A surface that mixes nonpolar side chains with exposed backbone and charged groups asks two things of a binder: cover the hydrocarbon, and replace the hydrogen bonds that polar atoms give up on leaving water. That was the problem at this site on an AMP-binding enzyme from the Terrabacteria group, addressed here with an 88-residue minibinder. All structures and binding effects described here were computed, not measured.

Target sequence: MIVDGWLATGDRMSTNGDGVLTFVGRTKQIIVHDGSNICPQEVEDALQEHPDVSGAVAVGIHDLVHGENVRAYVTLLPNDPAPTESELITFARDRIGYKAPTSIVVLDQLPLNATGKVNRVAIRAMANQAAS

Starting binder: RSFRERFFRALDSFLKGKGFHDFEIFLNKVLNKGLPDMAIILIPEDQKVSEDDFRAIKAFVRDFIANDPDSPFDVNRFPIEIVLVPNQ

The binder's first two strands initially lay against a target helix carrying Val121, Ala122 and Met126, while binder loop residues 29 to 32 ran alongside target residues 104 to 108. Each variant was made from the parent, the best design up to that point, and compared with it.

## Variant 1

R4F/E45R was predicted to bind far worse. Binder Arg4, in the first helix, had formed a salt bridge with target Asp108, which phenylalanine cannot do; binder loop residue Glu45 had no steady contact. The variant could not be placed reliably on the target, and neither mutation could be blamed alone.

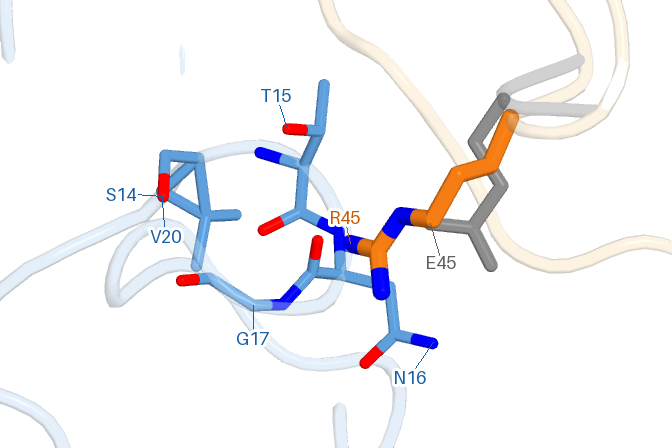
E45R laid onto the parent's pose near target Ser14, Asn16 and Val20, with the old side chain gray, the new one orange and target residues blue. Here and below, any dashes link polar atoms that lie close in one sampled model; the text goes by what most predictions agree on, which may be fewer bonds.

## Variant 2

For N28Q/L42Y, the predicted effect was strongly negative. In the binder's first and second strands, Asn28 had rested on target Met126 and Leu42 on target Val121. Both replacements were larger and may have crowded the interface, but no dependable pose emerged to check this.

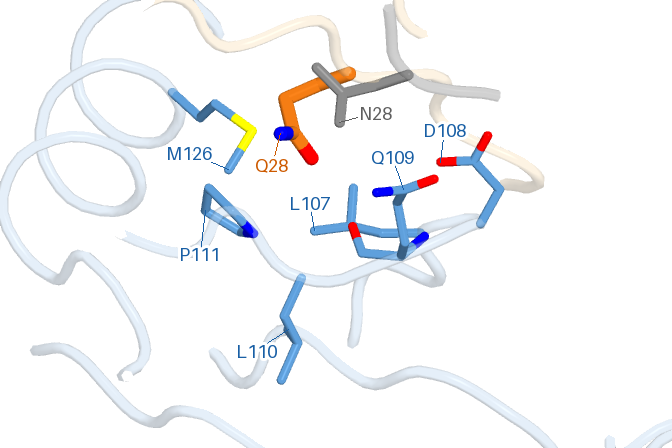
N28Q with target Gln109, Pro111 and Met126.

## Variant 3

R4K/L42S was expected to be a weaker binder. Binder Lys4 preserved the salt bridge to target Asp108, but Ser42 lost leucine's contact with target Val121 and only grazed Asn119. The binder shifted, with its Glu24 and Asn28 finding new backbone partners. Lost nonpolar packing was a plausible cost, though untested separately.

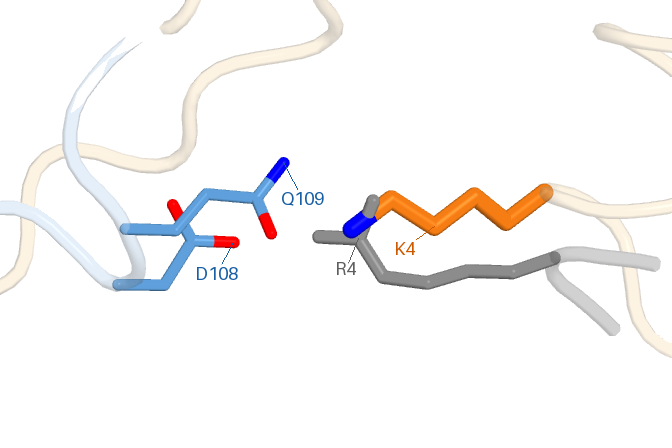
R4K with target Asp108 and Gln109.

## Variant 4

K29D/P79V was predicted to be severely damaging. Binder Lys29 had lain against target Asp108 and hydrogen-bonded to it through the backbone, while Pro79, in the third strand, had touched target Gln129. No credible binding mode remained. Aspartate beside Asp108 could have been repelled, although the proline replacement might also have mattered.

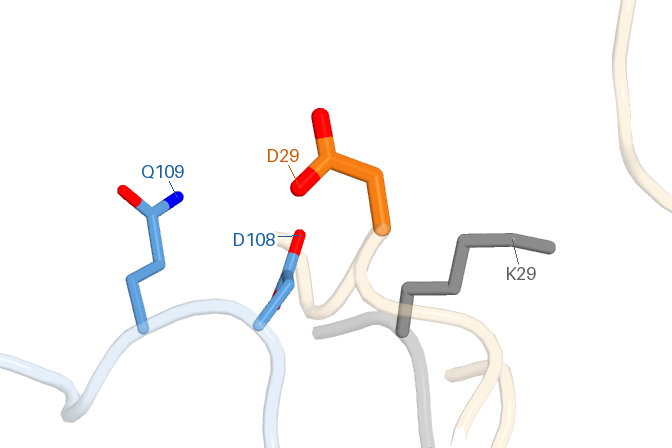
K29D laid onto the parent's pose beside target Asp108 and Gln109.

## Variant 5

F26I/K29I/N32Y was predicted to bind much worse. Binder Phe26, in the first strand, had covered target Pro111, Leu112, Asn119 and Ala122, and binder Asn32 had hydrogen-bonded to the backbone of target Ile104 and Val106. With that ring, that amide and Lys29 all replaced, the pose became uncertain and the causes inseparable.

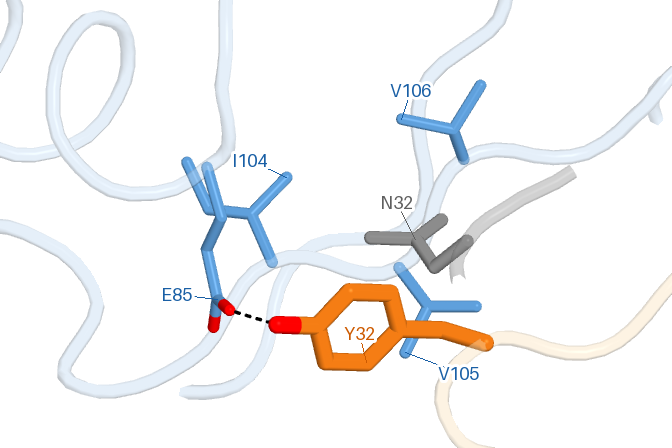
N32Y with target Glu85, Ile104, Val105 and Val106.

## Variant 6

The predicted effect of N28Q/L84Y was negative. The binder adopted a different pose, in which Gln28 met target Val105 instead of Met126. Binder Tyr84, replacing a third-strand leucine without a steady contact, just brushed target Ala125. Glutamine at 28 had now twice accompanied a poorer prediction, though never alone.

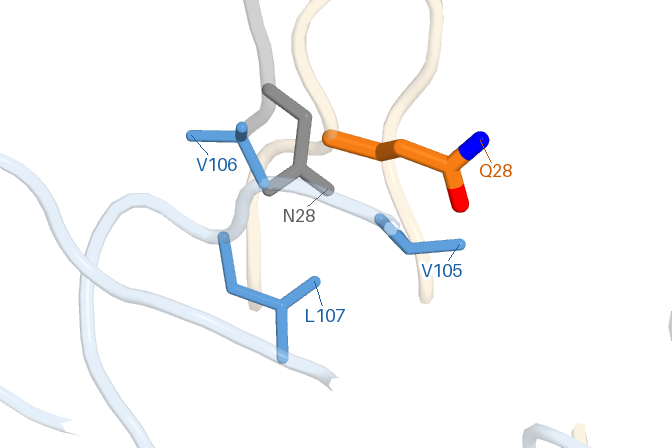
N28Q near target Val105, Val106 and Leu107, with the old binder laid onto the new pose.

## Variant 7

F26H/P86L was expected to be a far weaker binder, and its placement was unresolved. Histidine offered a smaller, more polar ring for the patch around target Pro111 and Ala122 that binder Phe26 had covered. Binder loop residue Pro86 had no steady contact, making position 26 the likelier, but unproven, cause.

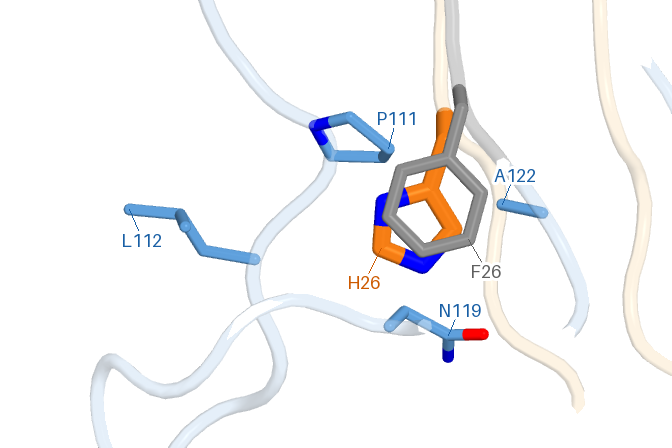
F26H laid onto the parent's pose among target Pro111, Leu112, Asn119 and Ala122.

## Variant 8

I82V was predicted to bind better and became the parent. Neither side chain at this third-strand binder position touched the target steadily, so the contacts did not explain the gain. Removing one carbon may have changed how the strand sat within the binder.

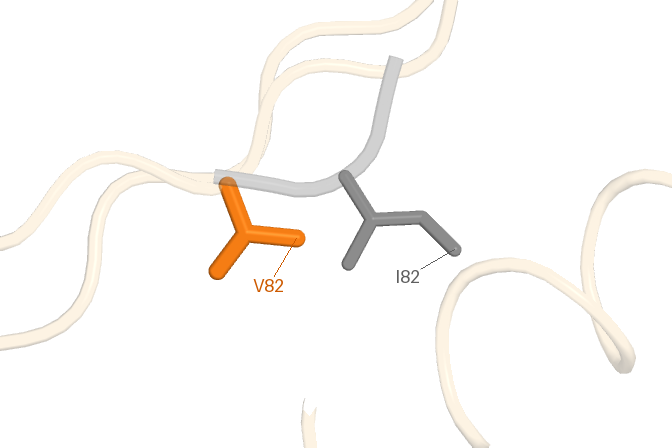
I82V, with no target residue close enough to be drawn.

## Variant 9

R4N/K29A/P86M was predicted to be highly damaging. The mutations removed both positive binder side chains near target Asp108, the salt-bridging Arg4 and the adjoining Lys29, and replaced a proline that had grazed target Phe23. Lost charge complementarity was one possible reason, but there was no trustworthy pose to inspect.

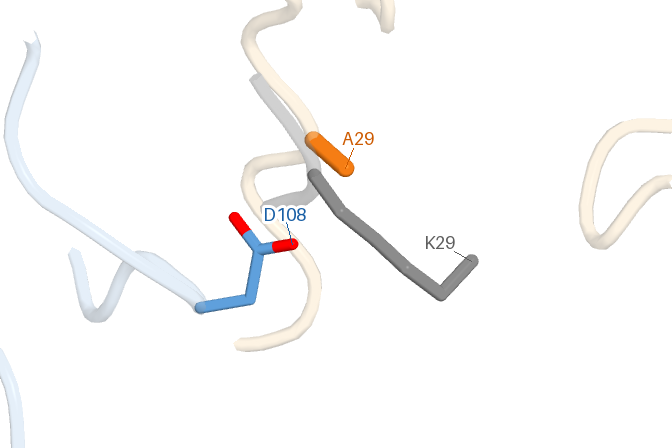
K29A laid onto the parent's pose beside target Asp108.

## Variant 10

N28L/L84Y was predicted to be advantageous and was carried forward. Binder Leu28 kept the contact with target Met126 and added Pro111, both suitable partners for a hydrocarbon side chain. Binder Tyr84 traded a glancing contact with target Phe23 for equally light ones with Leu21, Thr22 and Val24, and binder Lys29 lost a backbone hydrogen bond to Asp108. The contrast with N28Q/L84Y pointed toward leucine at 28, although the parents also differed by I82V.

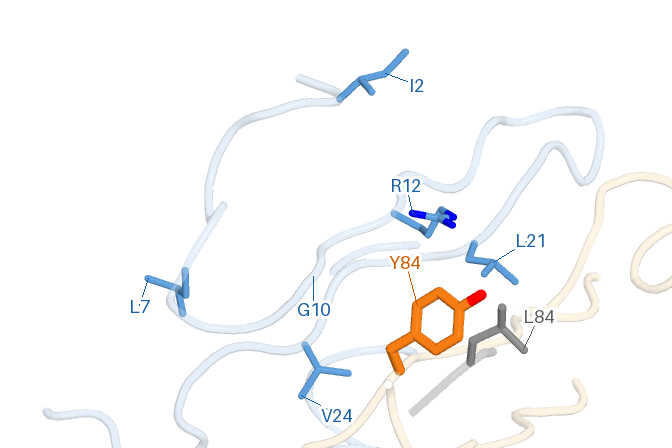
L84Y with target Arg12, Leu21 and Val24.

## Variant 11

E24R/K33S/F54Y was predicted to be tolerated, with no clear gain, so the parent stayed. In the binder's first strand, Arg24 exchanged glutamate's hydrogen bond to target Asn119 for one to the Leu112 backbone. Binder Ser33 gave up lysine's salt bridge to target Glu85 and its contact with Val105. In the second helix, Tyr54 touched only target Gly19, whereas phenylalanine had spanned Asp18 to Leu21. Gains and losses may have cancelled.

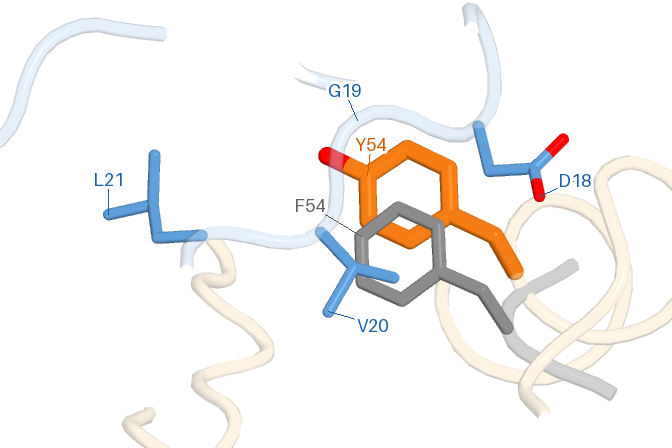
F54Y with target Asp18, Gly19, Val20 and Leu21.

## Variant 12

L31K/F54Y/E81R was expected to bind about as well as the parent and was not kept. Binder Lys31 lost leucine's packing on target Leu107 but retained the backbone hydrogen bond to Val106, which needs no particular side chain. Binder Tyr54 no longer reached target Leu21. In the third strand, Arg81 replaced a scarcely engaged glutamate, lying on Leu21 and bonding to the backbone of target Ala125, Met126 and Asn128. Meanwhile, binder Met38 and Pro79 lost contact with target Gln129.

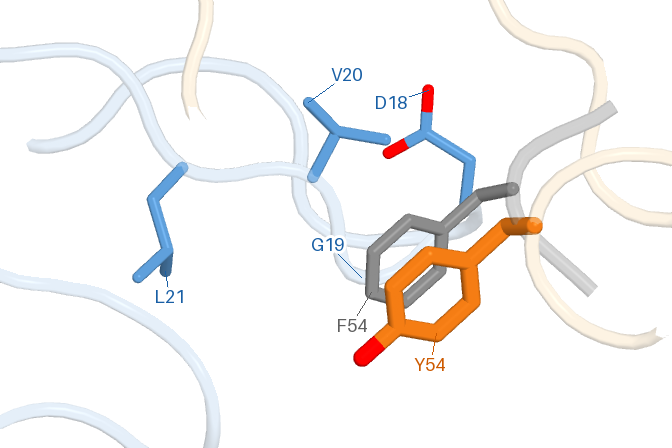
F54Y beside target Asp18, Gly19, Val20 and Leu21.

## Variant 13

N32I was predicted to bind worse. Binder Ile32 still touched target Val106 but lost Val105, along with asparagine's hydrogen bonds to the Ile104 and Val106 backbone. New contacts from binder Lys29 and Val30 did not compensate. This single mutation suggested that the target's strand edge needed a polar partner here, despite its nonpolar side chains.

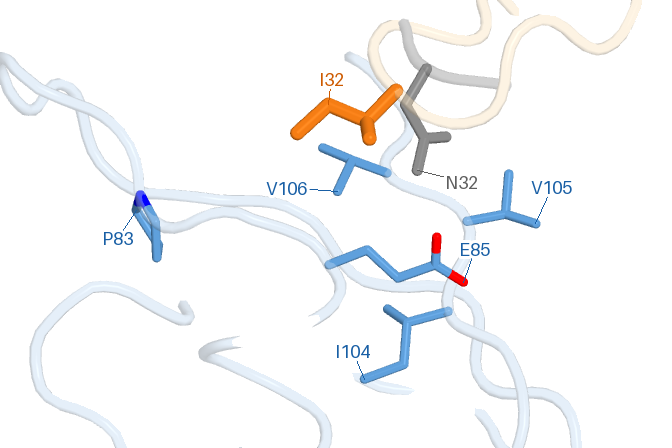
N32I with target Ile104, Val105 and Val106.

## Variant 14

The predicted effect of F54Y alone was neutral, leaving the parent unchanged. Binder Tyr54 gained a hydrogen bond to the target Gly19 backbone but lost packing on Asp18 and Leu21, while binder Val49 reached target Val20. This looked like an even trade, and agreed with the earlier variants containing Tyr54.

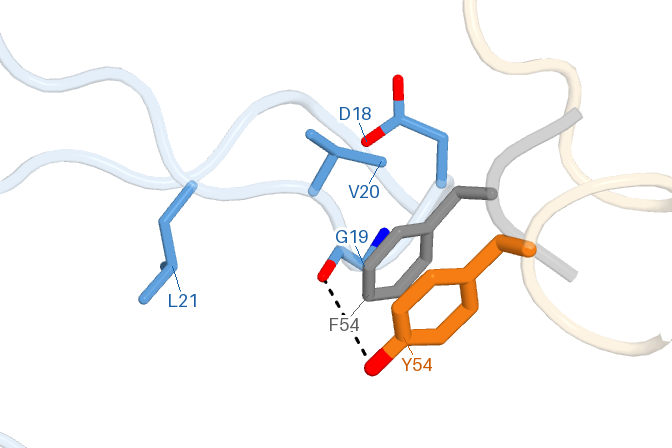
F54Y alone, with target Asp18, Gly19, Val20 and Leu21.

## Variant 15

E24Q/E81I was expected to be a stronger binder and became the parent. Binder Gln24 hydrogen-bonded to target Asn113 instead of Asn119. Binder Ile81 settled against target Leu21 and Gln129, where glutamate had only skimmed Thr22 and Gln129. Binder Asn32 and Met38 lost packing on target Val106 and Gln129, respectively. A strand-favoring hydrocarbon plausibly suited the space beside Leu21, but the two mutations shared the credit.

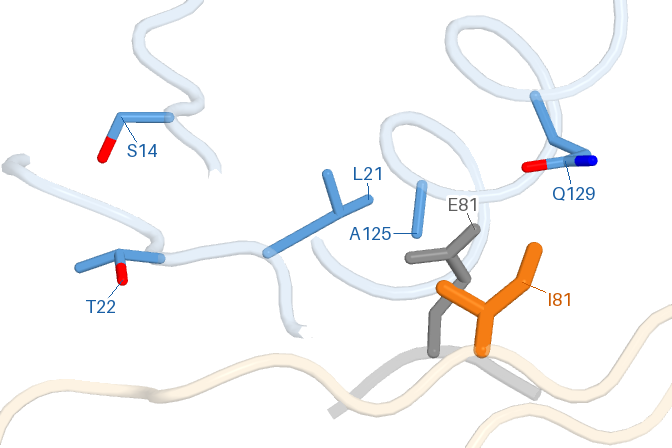
E81I with target Leu21, Thr22, Ala125 and Gln129.

## Variant 16

V61I/P79R/Y84R was predicted to bind better and was adopted. Binder Arg79 kept proline's contact with target Gln129 and added a hydrogen bond to its backbone. Binder Arg84 lost packing on target Thr22 but kept Val20, as well as the backbone pairing with Leu21 and Phe23 that Tyr84 had by then acquired. Position 61, in the binder's second helix, had no steady contact before or after.

Elsewhere, binder Leu28 moved from target Pro111 to Gln109, and Ile81 took over target Ala125 from Ile40. Binder Arg4 lost its salt bridge to Asp108, so that pair was evidently dispensable in this design. No single mutation could be credited.

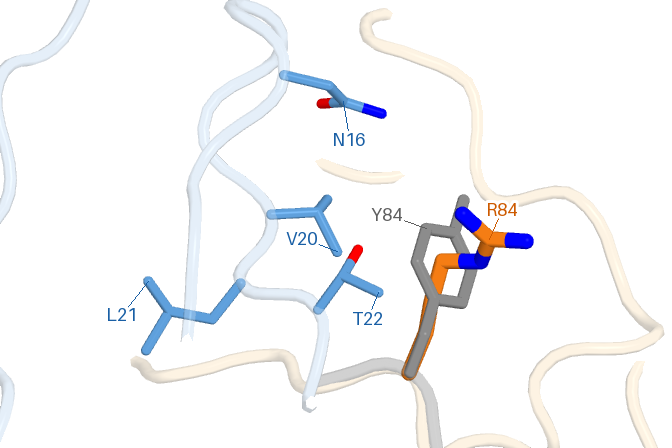
Y84R with target Asn16, Val20, Leu21 and Thr22.

## What the target favored

Variant 16 was the best design, with a confidently modelled interface and far better predicted binding than the starting binder. It carried E24Q/N28L/V61I/P79R/E81I/I82V/L84R.

Final binder: RSFRERFFRALDSFLKGKGFHDFQIFLLKVLNKGLPDMAIILIPEDQKVSEDDFRAIKAFIRDFIANDPDSPFDVNRFRIIVVRVPNQ

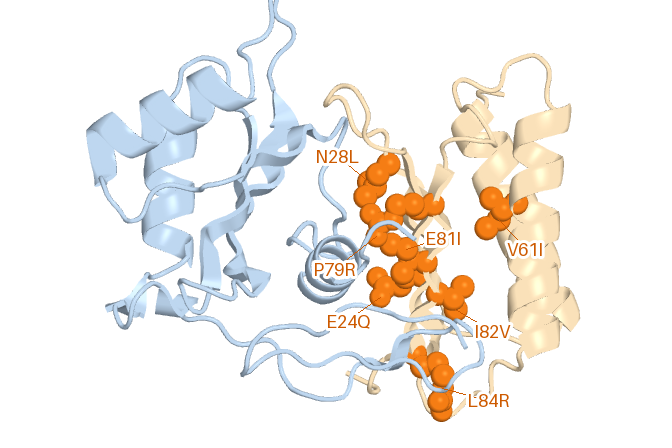
The whole final complex, with the target pale blue, the binder pale orange and side chains that differ from the start as orange spheres.

The predictions favored backbone pairing along two target segments. Binder Lys29 and Leu31 paired with target Asp108 and Val106, while binder Val82 and Arg84 paired with the strand carrying target Leu21 and Phe23. Binder position 32 was best served by asparagine, whose amide reached the Ile104 and Val106 backbone.

Nonpolar binder side chains supplied much of the remaining interface: Phe26 on target Pro111 and Ala122, Leu28, Met38 and Ile40 on Met126, and Ile81 on Ala125 and Gln129. Either phenylalanine or tyrosine suited binder position 54 over target Gly19. Valine was preferred to isoleucine at binder position 82, and arginine at 79 offered a hydrogen bond to the target Gln129 backbone.

The clearest thing to avoid was trading binder Asn32's amide for a hydrocarbon. Replacing binder Arg4, Phe26, Lys29 or Leu42, or placing glutamine at 28, also always accompanied weaker predicted binding, though only in combination with other mutations.